A minibinder for the helical face of ribosomal protein S15

The binder covered a mostly helical surface of 30S ribosomal protein S15 from the Bacillus cereus group, where leucines, valines and aromatic rings lay among basic and amide side chains.

Target sequence: MGFRNRILPHHEQEANQLLHLLNYSVKKQVLSLQVKNREEYMKWLAKGIVARKQLLDLFKSKKEYDSFIKIRKDMKTNSLFKTEE

Starting binder, a helical chain of 65 residues: MSKAEEIVRKLKKKYSALYNMDGDDVRRNGEKIFRAYEEYSDDPEFIRLLESFLESIPFDFFKLD

A model of the two together, with the target as the first chain:
């Protein structure tokens, strides 16, 4: 749903920069099409795709972190039920 | 559904697939979008639909996840 909910706090600046780059790349793609500049269009298409992939990597990091935290909490619960060694 | 709507709908599918393709496929499919723009650039409905789609990409990006 929300952009911030999908980003680790220490990634927020990078994620915002990538989102701005993605938005900018779309505007440049439209402008390049309007002037029929194939090379400029292909350049900004590629930049936008890379920005989107990097942003998806940040989303994946958040998902993996949340999963790790759940696993760690489960391990602590299991440890609390063990007898002292 | 107009011809412009059908063409743009097909291009939307190709564009969305670009994010899961390697560089050669990206180049080929990007060129298809460029050529379609050139071919239909005198159709105001096509231009409106395609440019609206391109400008929606950052917003649609969040709906896919």
């Amino acid at each position: 749903m929300g952009f911030r909910n999908r980003i680790l706090p220490h990634h927020e600046q990078e994620a915002n920069q990538l989102l701005h780059l993605l938005n900018y790349s779309v505007k440049k793609q439209v402008l390049s099409l309007q002037v029929k500049n194939r090379e400029e269009y292909m350049k900004w298409l590629a930049k936008g795709i890379v920005a989107r992939k990097q942003l998806l990597d940040l989303f994946k990091s958040k998902k993996e972190y949340d999963s790790f935290i759940k696993i760690r909490k489960d391990m602590k619960t299991n440890s609390l039920f063990k007898t002292e060694e | 559904m107009s011809k412009a709507e059908e063409i743009v709908r097909k291009l939307k599918k190709k564009y969305s697939a670009l994010y899961n393709m390697d560089g050669d496929d990206v180049r080929r499919n990007g060129e298809k979008i460029f050529r379609a723009y050139e071919e239909y650039s005198d159709d105001p409905e096509f231009i409106r639909l395609l440019e609206s789609f391109l400008e929606s990409i950052p917003f649609d990006f969040f709906k896919l996840d």

All structures and outcomes here were computed rather than measured, with changes in binding reflecting how a predictive model rated each interface. Every design was made from, and compared with, the parent sequence, meaning the best one up to that point. Edits always refer to binder positions.

The first design carried E55L in helix 3, and predicted affinity rose. The glutamate had rested against target V26, whereas the leucine reached both V26 and V30. A branched hydrocarbon probably suited these valines better than a carboxylate did. The edit entered the parent sequence.

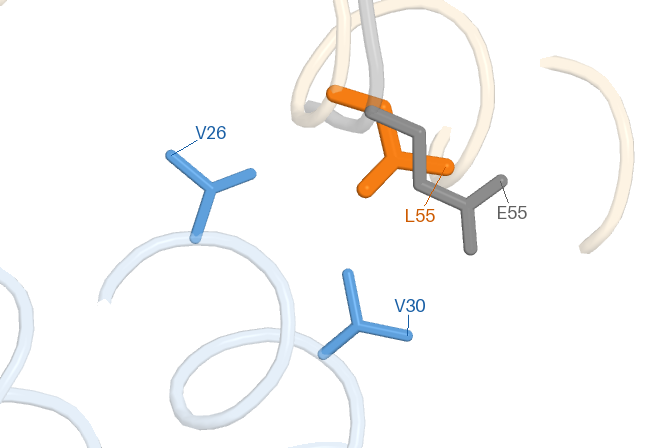
E55L beside target V26 and V30, with the old side chain in gray, the new one in orange and target residues in blue. The close-ups each come from a single predicted structure, whose polar contacts are dashed; only those that persist from model to model count as bonds in the text.

I33Y, in helix 2, left predicted binding about the same. Isoleucine and tyrosine each only grazed target Y41, so the larger ring found no additional surface to cover. The parent sequence kept I33.

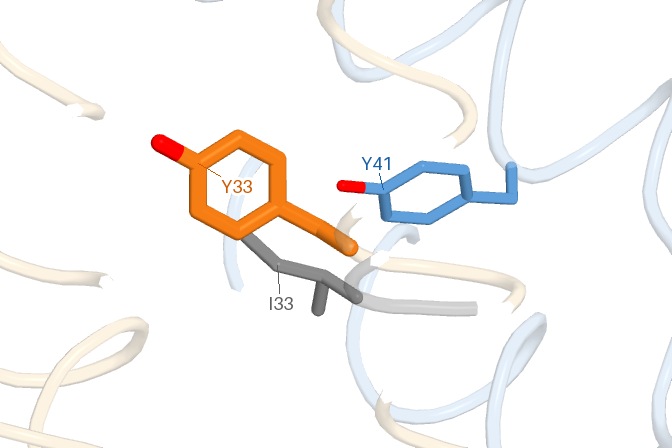
I33Y near target Y41.

Combining F34Q/S41Y in helix 2 brought a large predicted loss. Binder F34 had nestled among target L33, K36, N37, R38 and Y41, while binder S41 just brushed target K36. The variant could not be placed reliably, leaving its contacts unknown. Removing the well-surrounded phenyl ring was a plausible cause, though the two effects could not be separated.

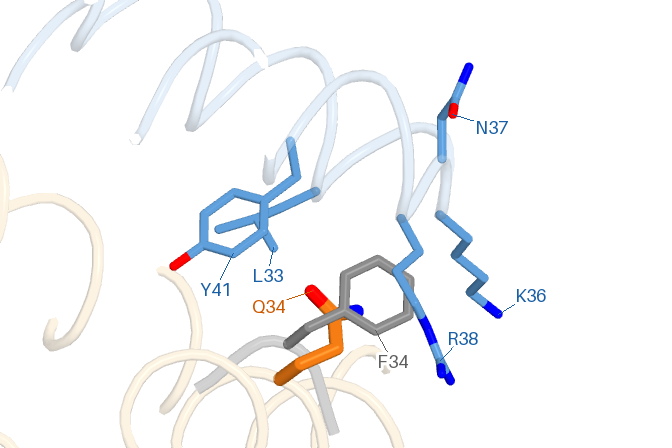
F34Q, with the variant overlaid on the parent sequence's pose, among target L33, K36, N37, R38 and Y41.

With E51G in helix 3, predicted affinity fell sharply. The glutamate had lain against target V30 and hydrogen bonded to target Q34, and glycine held no lasting contact. A new hydrogen bond from binder S41 to target K36 evidently did not compensate. Glycine's flexibility may also have made the helix less stable.

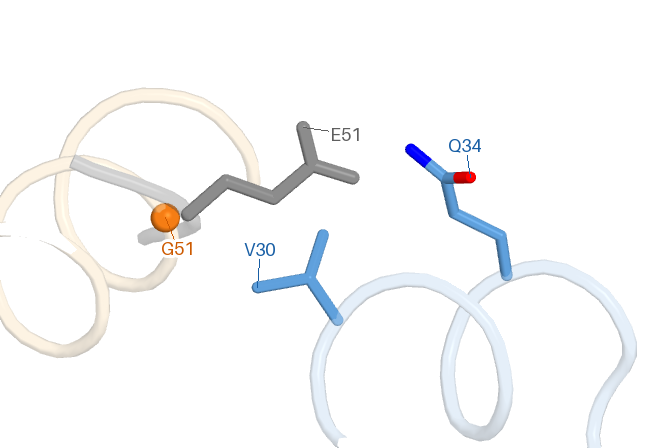
E51G beside target V30 and Q34.

F61I, further along helix 3, made a better predicted binder. Isoleucine gave up the ring's contact with target L22 but stayed against target R52, L55, L56 and F59, and the backbone hydrogen bond to target R6 survived. Binder Y19 also gained a backbone hydrogen bond to target R52. The smaller hydrophobe may have let the binder settle more comfortably, and it joined E55L in the parent sequence.

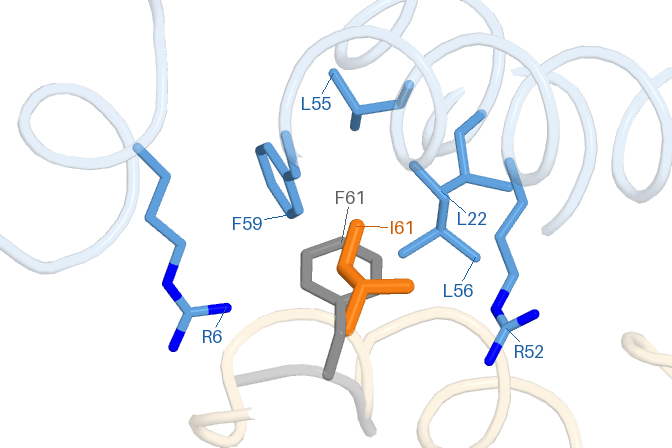
F61I among target R6, L22, R52, L55, L56 and F59.

The K63T design performed much like the parent sequence in silico. Both residues only skimmed target R6 from the end of helix 3, and removing a positive charge near that arginine brought no evident benefit. The edit was set aside.

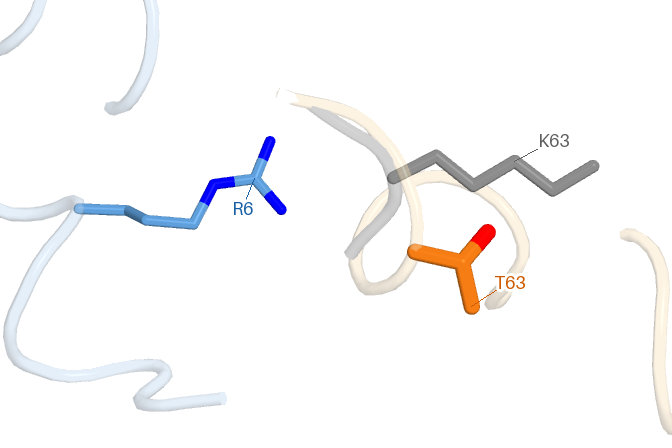
K63T near target R6.

Predicted binding was weaker after L55A. Binder L55 had spanned target V26 and V30, but alanine scarcely reached V26. In helix 1, binder Y15 took over from Y19 at target Q29 and L45. Together with E55L, this suggested that position 55 benefited from nonpolar reach, which a methyl group could not supply.

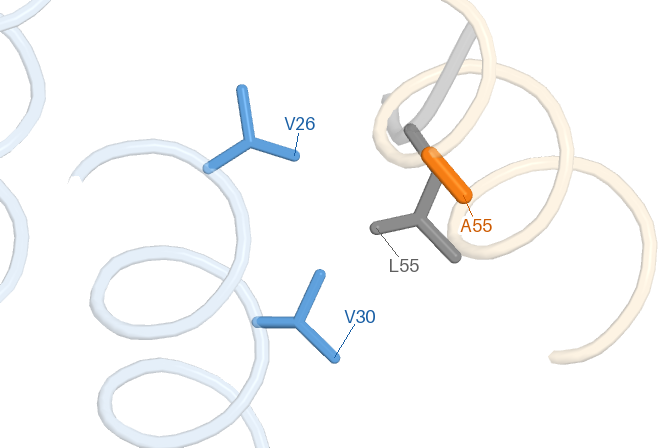
L55A beside target V26 and V30.

P58W/I61W underperformed by a wide margin in silico. Binder P58 had sat against target L22 and V26, with a backbone hydrogen bond to target R52, and binder I61 had occupied the patch around target L55, L56 and F59. No dependable pose emerged for the variant. Two indole rings may have overcrowded this stretch of helix 3, but neither could be blamed individually.

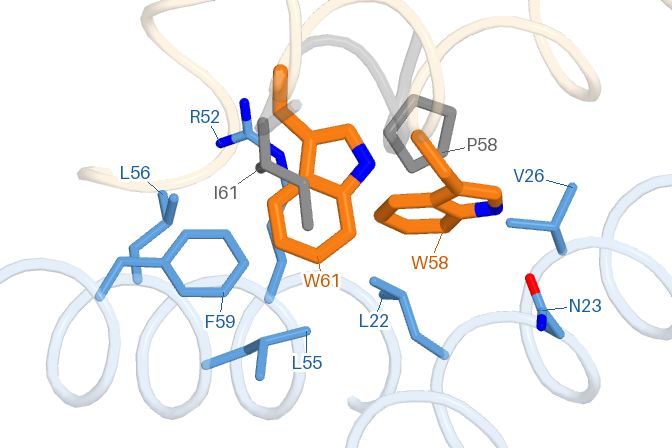
P58W/I61W with target L22, N23, V26, R52, L55, L56 and F59.

F59I, also in helix 3, gave a poorer predicted binder. In the parent sequence's model, binder F59 had covered target L19, L22, N23 and V26, whereas isoleucine made no persistent contact. The substitution that had helped at position 61 apparently left this side chain too short to reach the target.

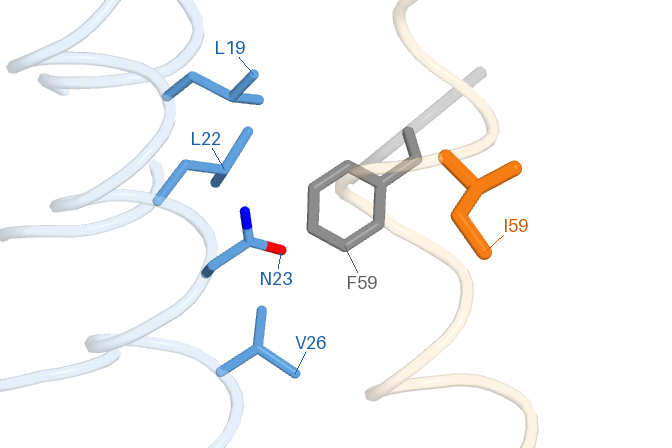
F59I near target L19, L22, N23 and V26.

Pairing F34V/K63S made predicted binding much weaker. Valine retained target R38 and Y41 but lost the ring's contacts with L33, K36 and N37, while serine, like lysine, merely brushed target R6. A salt bridge appeared between binder E38 and target R38 without rescuing the design. Since K63T had been neutral, F34V was the likelier cause, although it was not tested alone.

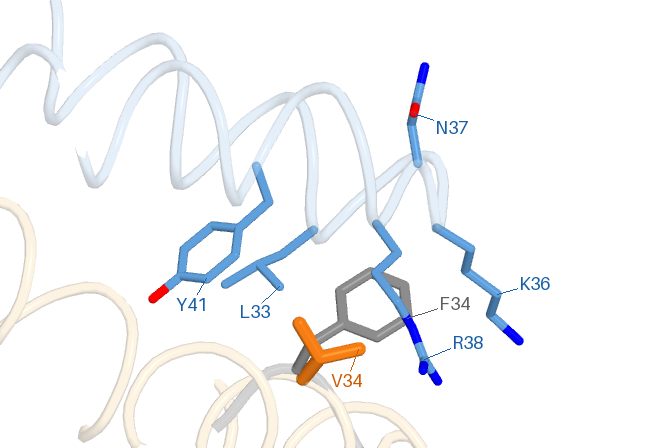
F34V among target L33, K36, N37, R38 and Y41.

L50F produced a predicted gain. From helix 3, the leucine had made no consistent contact, but phenylalanine reached target L33, which binder F34 also touched. The longer side chain probably extended that hydrophobic cluster. Meanwhile, binder Y15 replaced Y19 at target Q29 and L45 and hydrogen bonded to target Y41. L50F was carried forward.

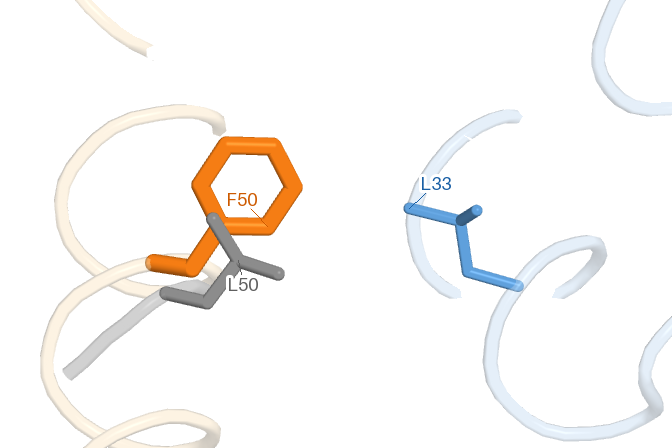
L50F beside target L33.

Y19I/L55W left predicted affinity essentially unchanged. In helix 1, position 19 traded target I49 for K53 while staying against R52. Tryptophan at position 55 spread over target V26, K27 and V30, where leucine had by then touched only V30. Both edits may have been tolerated, or their effects may have cancelled. Neither was kept.

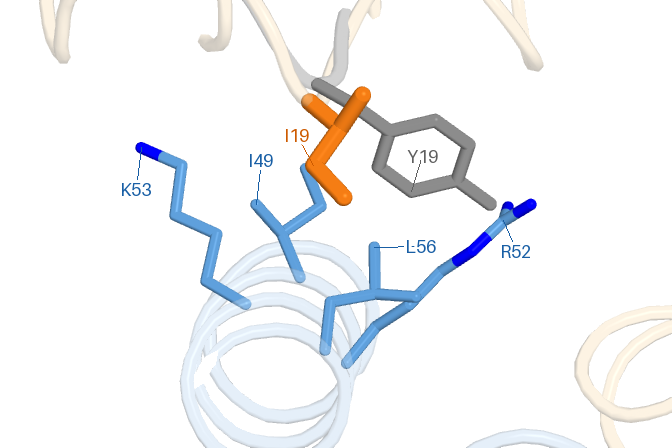
Y19I near target I49, R52, K53 and L56.

The Y19Q/P58Y design was a far poorer predicted binder. Glutamine held on to target R52 but lost I49. Tyrosine at position 58 lay against target L19 and N23, abandoning the proline's contacts with L22 and V26. As with P58W, a bulky ring may have fitted badly where the helices approached closely, but both results involved a second edit.

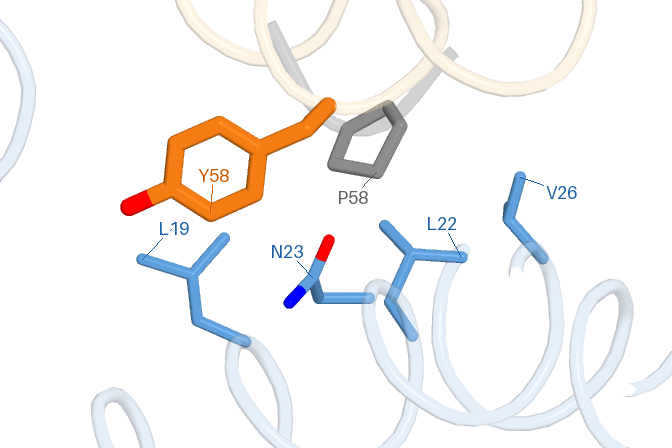
P58Y beside target L19, L22, N23 and V26.

F34D on its own lowered predicted affinity. Aspartate formed a salt bridge with target R38 and still touched L33 and Y41, but it no longer reached the target's loop residues K36 and N37. An ion pair was apparently a poor exchange for the broad nonpolar face of phenylalanine.

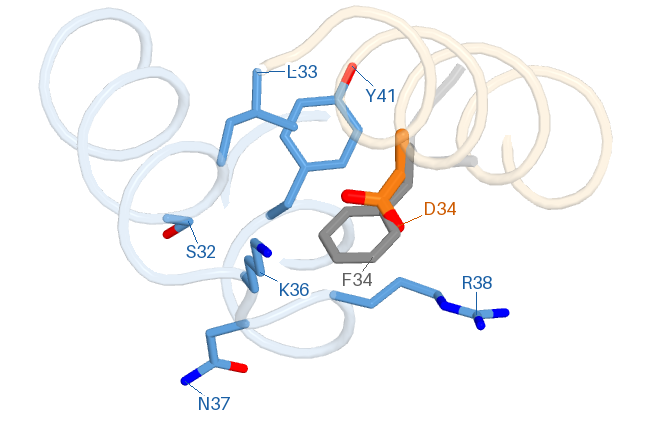
F34D among target S32, L33, K36, N37, R38 and Y41.

D22N made no appreciable difference to predicted binding. This position lay in the loop between helices 1 and 2, and neither the acid nor the amide engaged the target in any sustained way. The aspartate stayed.

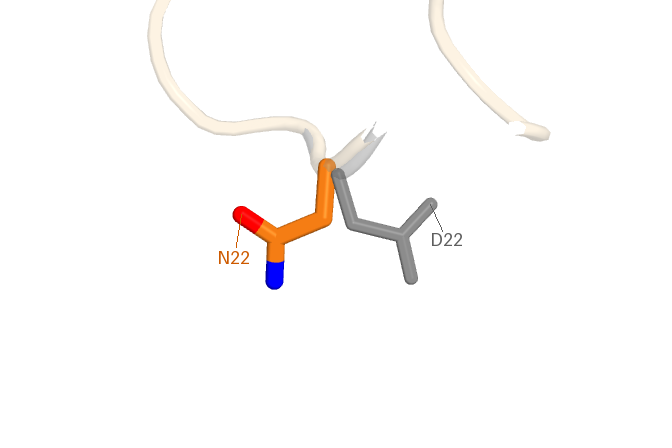
D22N, with no target residue close enough to be drawn.

V26L/I47V outperformed the parent sequence in silico. In helix 2, leucine rested on target I49 just as valine had, and position 47 in helix 3 had no regular target contact before or after. Elsewhere, binder E31, E38 and L55 picked up target R38, K36 and K27, respectively. The local contacts did not explain the gain, though a subtle repacking of the binder's helices might have. Both edits were adopted, with their separate contributions unknown.

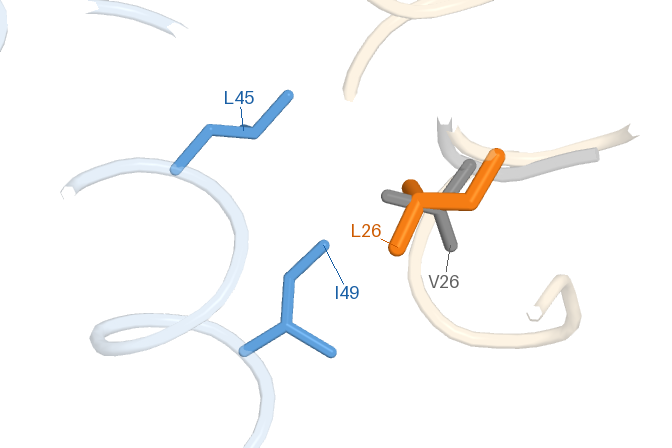
V26L beside target L45 and I49.

Predicted affinity dropped steeply with Y37M in helix 2. Methionine preserved the tyrosine's contact with target L33 and added target Y41. However, binder E51 lost its hydrogen bond to target Q34, and binder L54 and L55 came away from target V30 and K27, respectively. The tyrosine may therefore have helped to seat the neighboring helix.

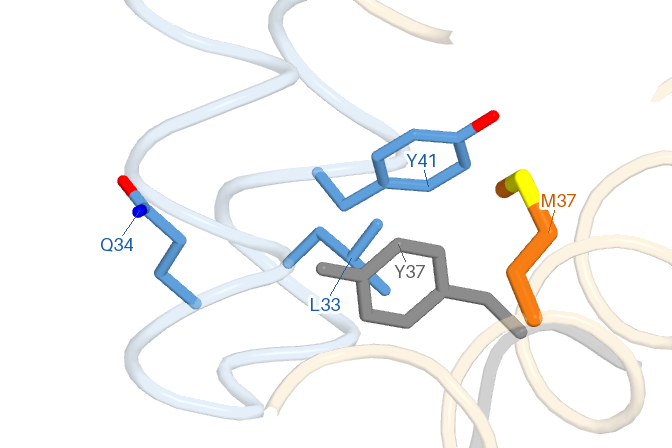
Y37M near target L33, Q34 and Y41.

Y37V also caused a large predicted loss. Valine still touched target L33, but binder L55 lost target K27 and binder I61 lost target L56, while binder L26 gained target L45 and A46. Both replacements thus disturbed contacts along helix 3, suggesting that the tyrosine's shape mattered beyond simply touching L33.

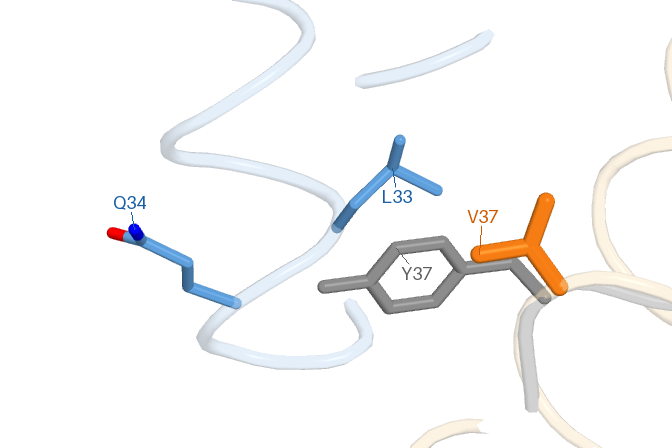
Y37V near target L33 and Q34.

With F34Q/L64Y, predicted binding weakened. Glutamine hydrogen bonded to the backbone of target R38 and lay against R38 and Y41, but gave up L33, K36 and N37. In the binder's tail, L64 had contacted target L56 and made a backbone hydrogen bond to target R6, whereas tyrosine only grazed R6. Either edit could have contributed, and neither was retained.

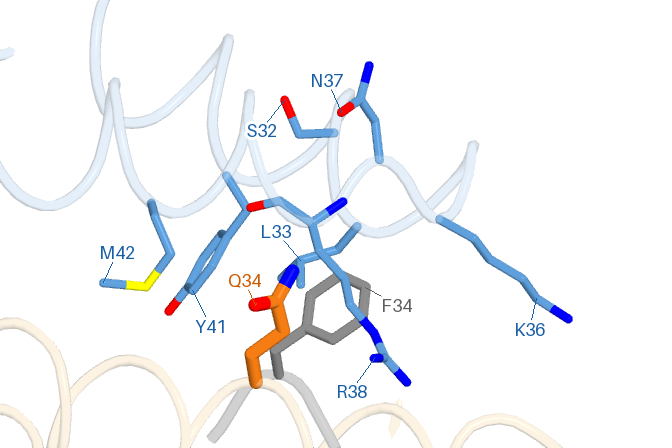
F34Q among target L33, K36, N37, R38, Y41 and M42.

The best design overall combined V26L/I47V/L50F/E55L/F61I. It was a far better predicted binder than the starting sequence, and its interface was modelled with confidence.

Final sequence: MSKAEEIVRKLKKKYSALYNMDGDDLRRNGEKIFRAYEEYSDDPEFVRLFESFLLSIPFDIFKLD

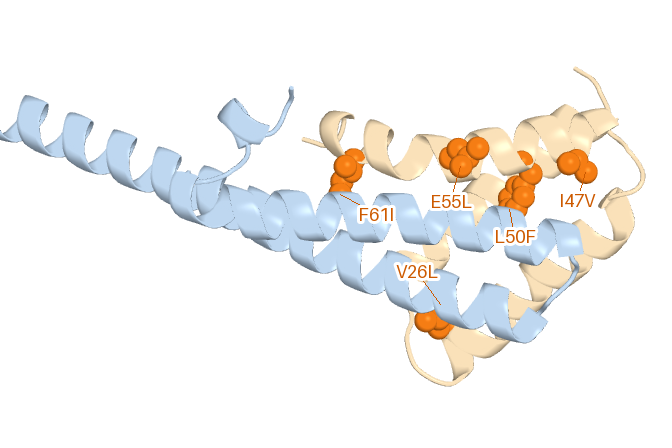
The final complex, with the target in pale blue, the binder in pale orange and side chains that differ from the start as orange spheres.

The predictions favored a binder that gathered aromatic rings around target L33, using F34, Y37 and F50. Along helix 3, they favored glutamate at 51 against target V30 and Q34, a hydrophobe with leucine's reach at 55, and isoleucine over phenylalanine at 61, facing target L55, L56 and F59. Proline at 58 appeared worth keeping, as did phenylalanine at 59, although the latter was not among the final model's contacts. Binder Y15, L18, Y19 and L26 covered the patch around target L45 and I49, with L26 supported only in combination with V47.

Binder positions 22, 33 and 63 tolerated the single edits tried there but offered no predicted gain. The changes to avoid, by these predictions, were smaller or polar replacements for F34, loss of the ring at 37 or 59, trimming 51 to glycine or 55 to alanine, and probably bulky aromatics at 58. A new salt bridge or hydrogen bond at position 34 did not make up for the surface its ring had covered.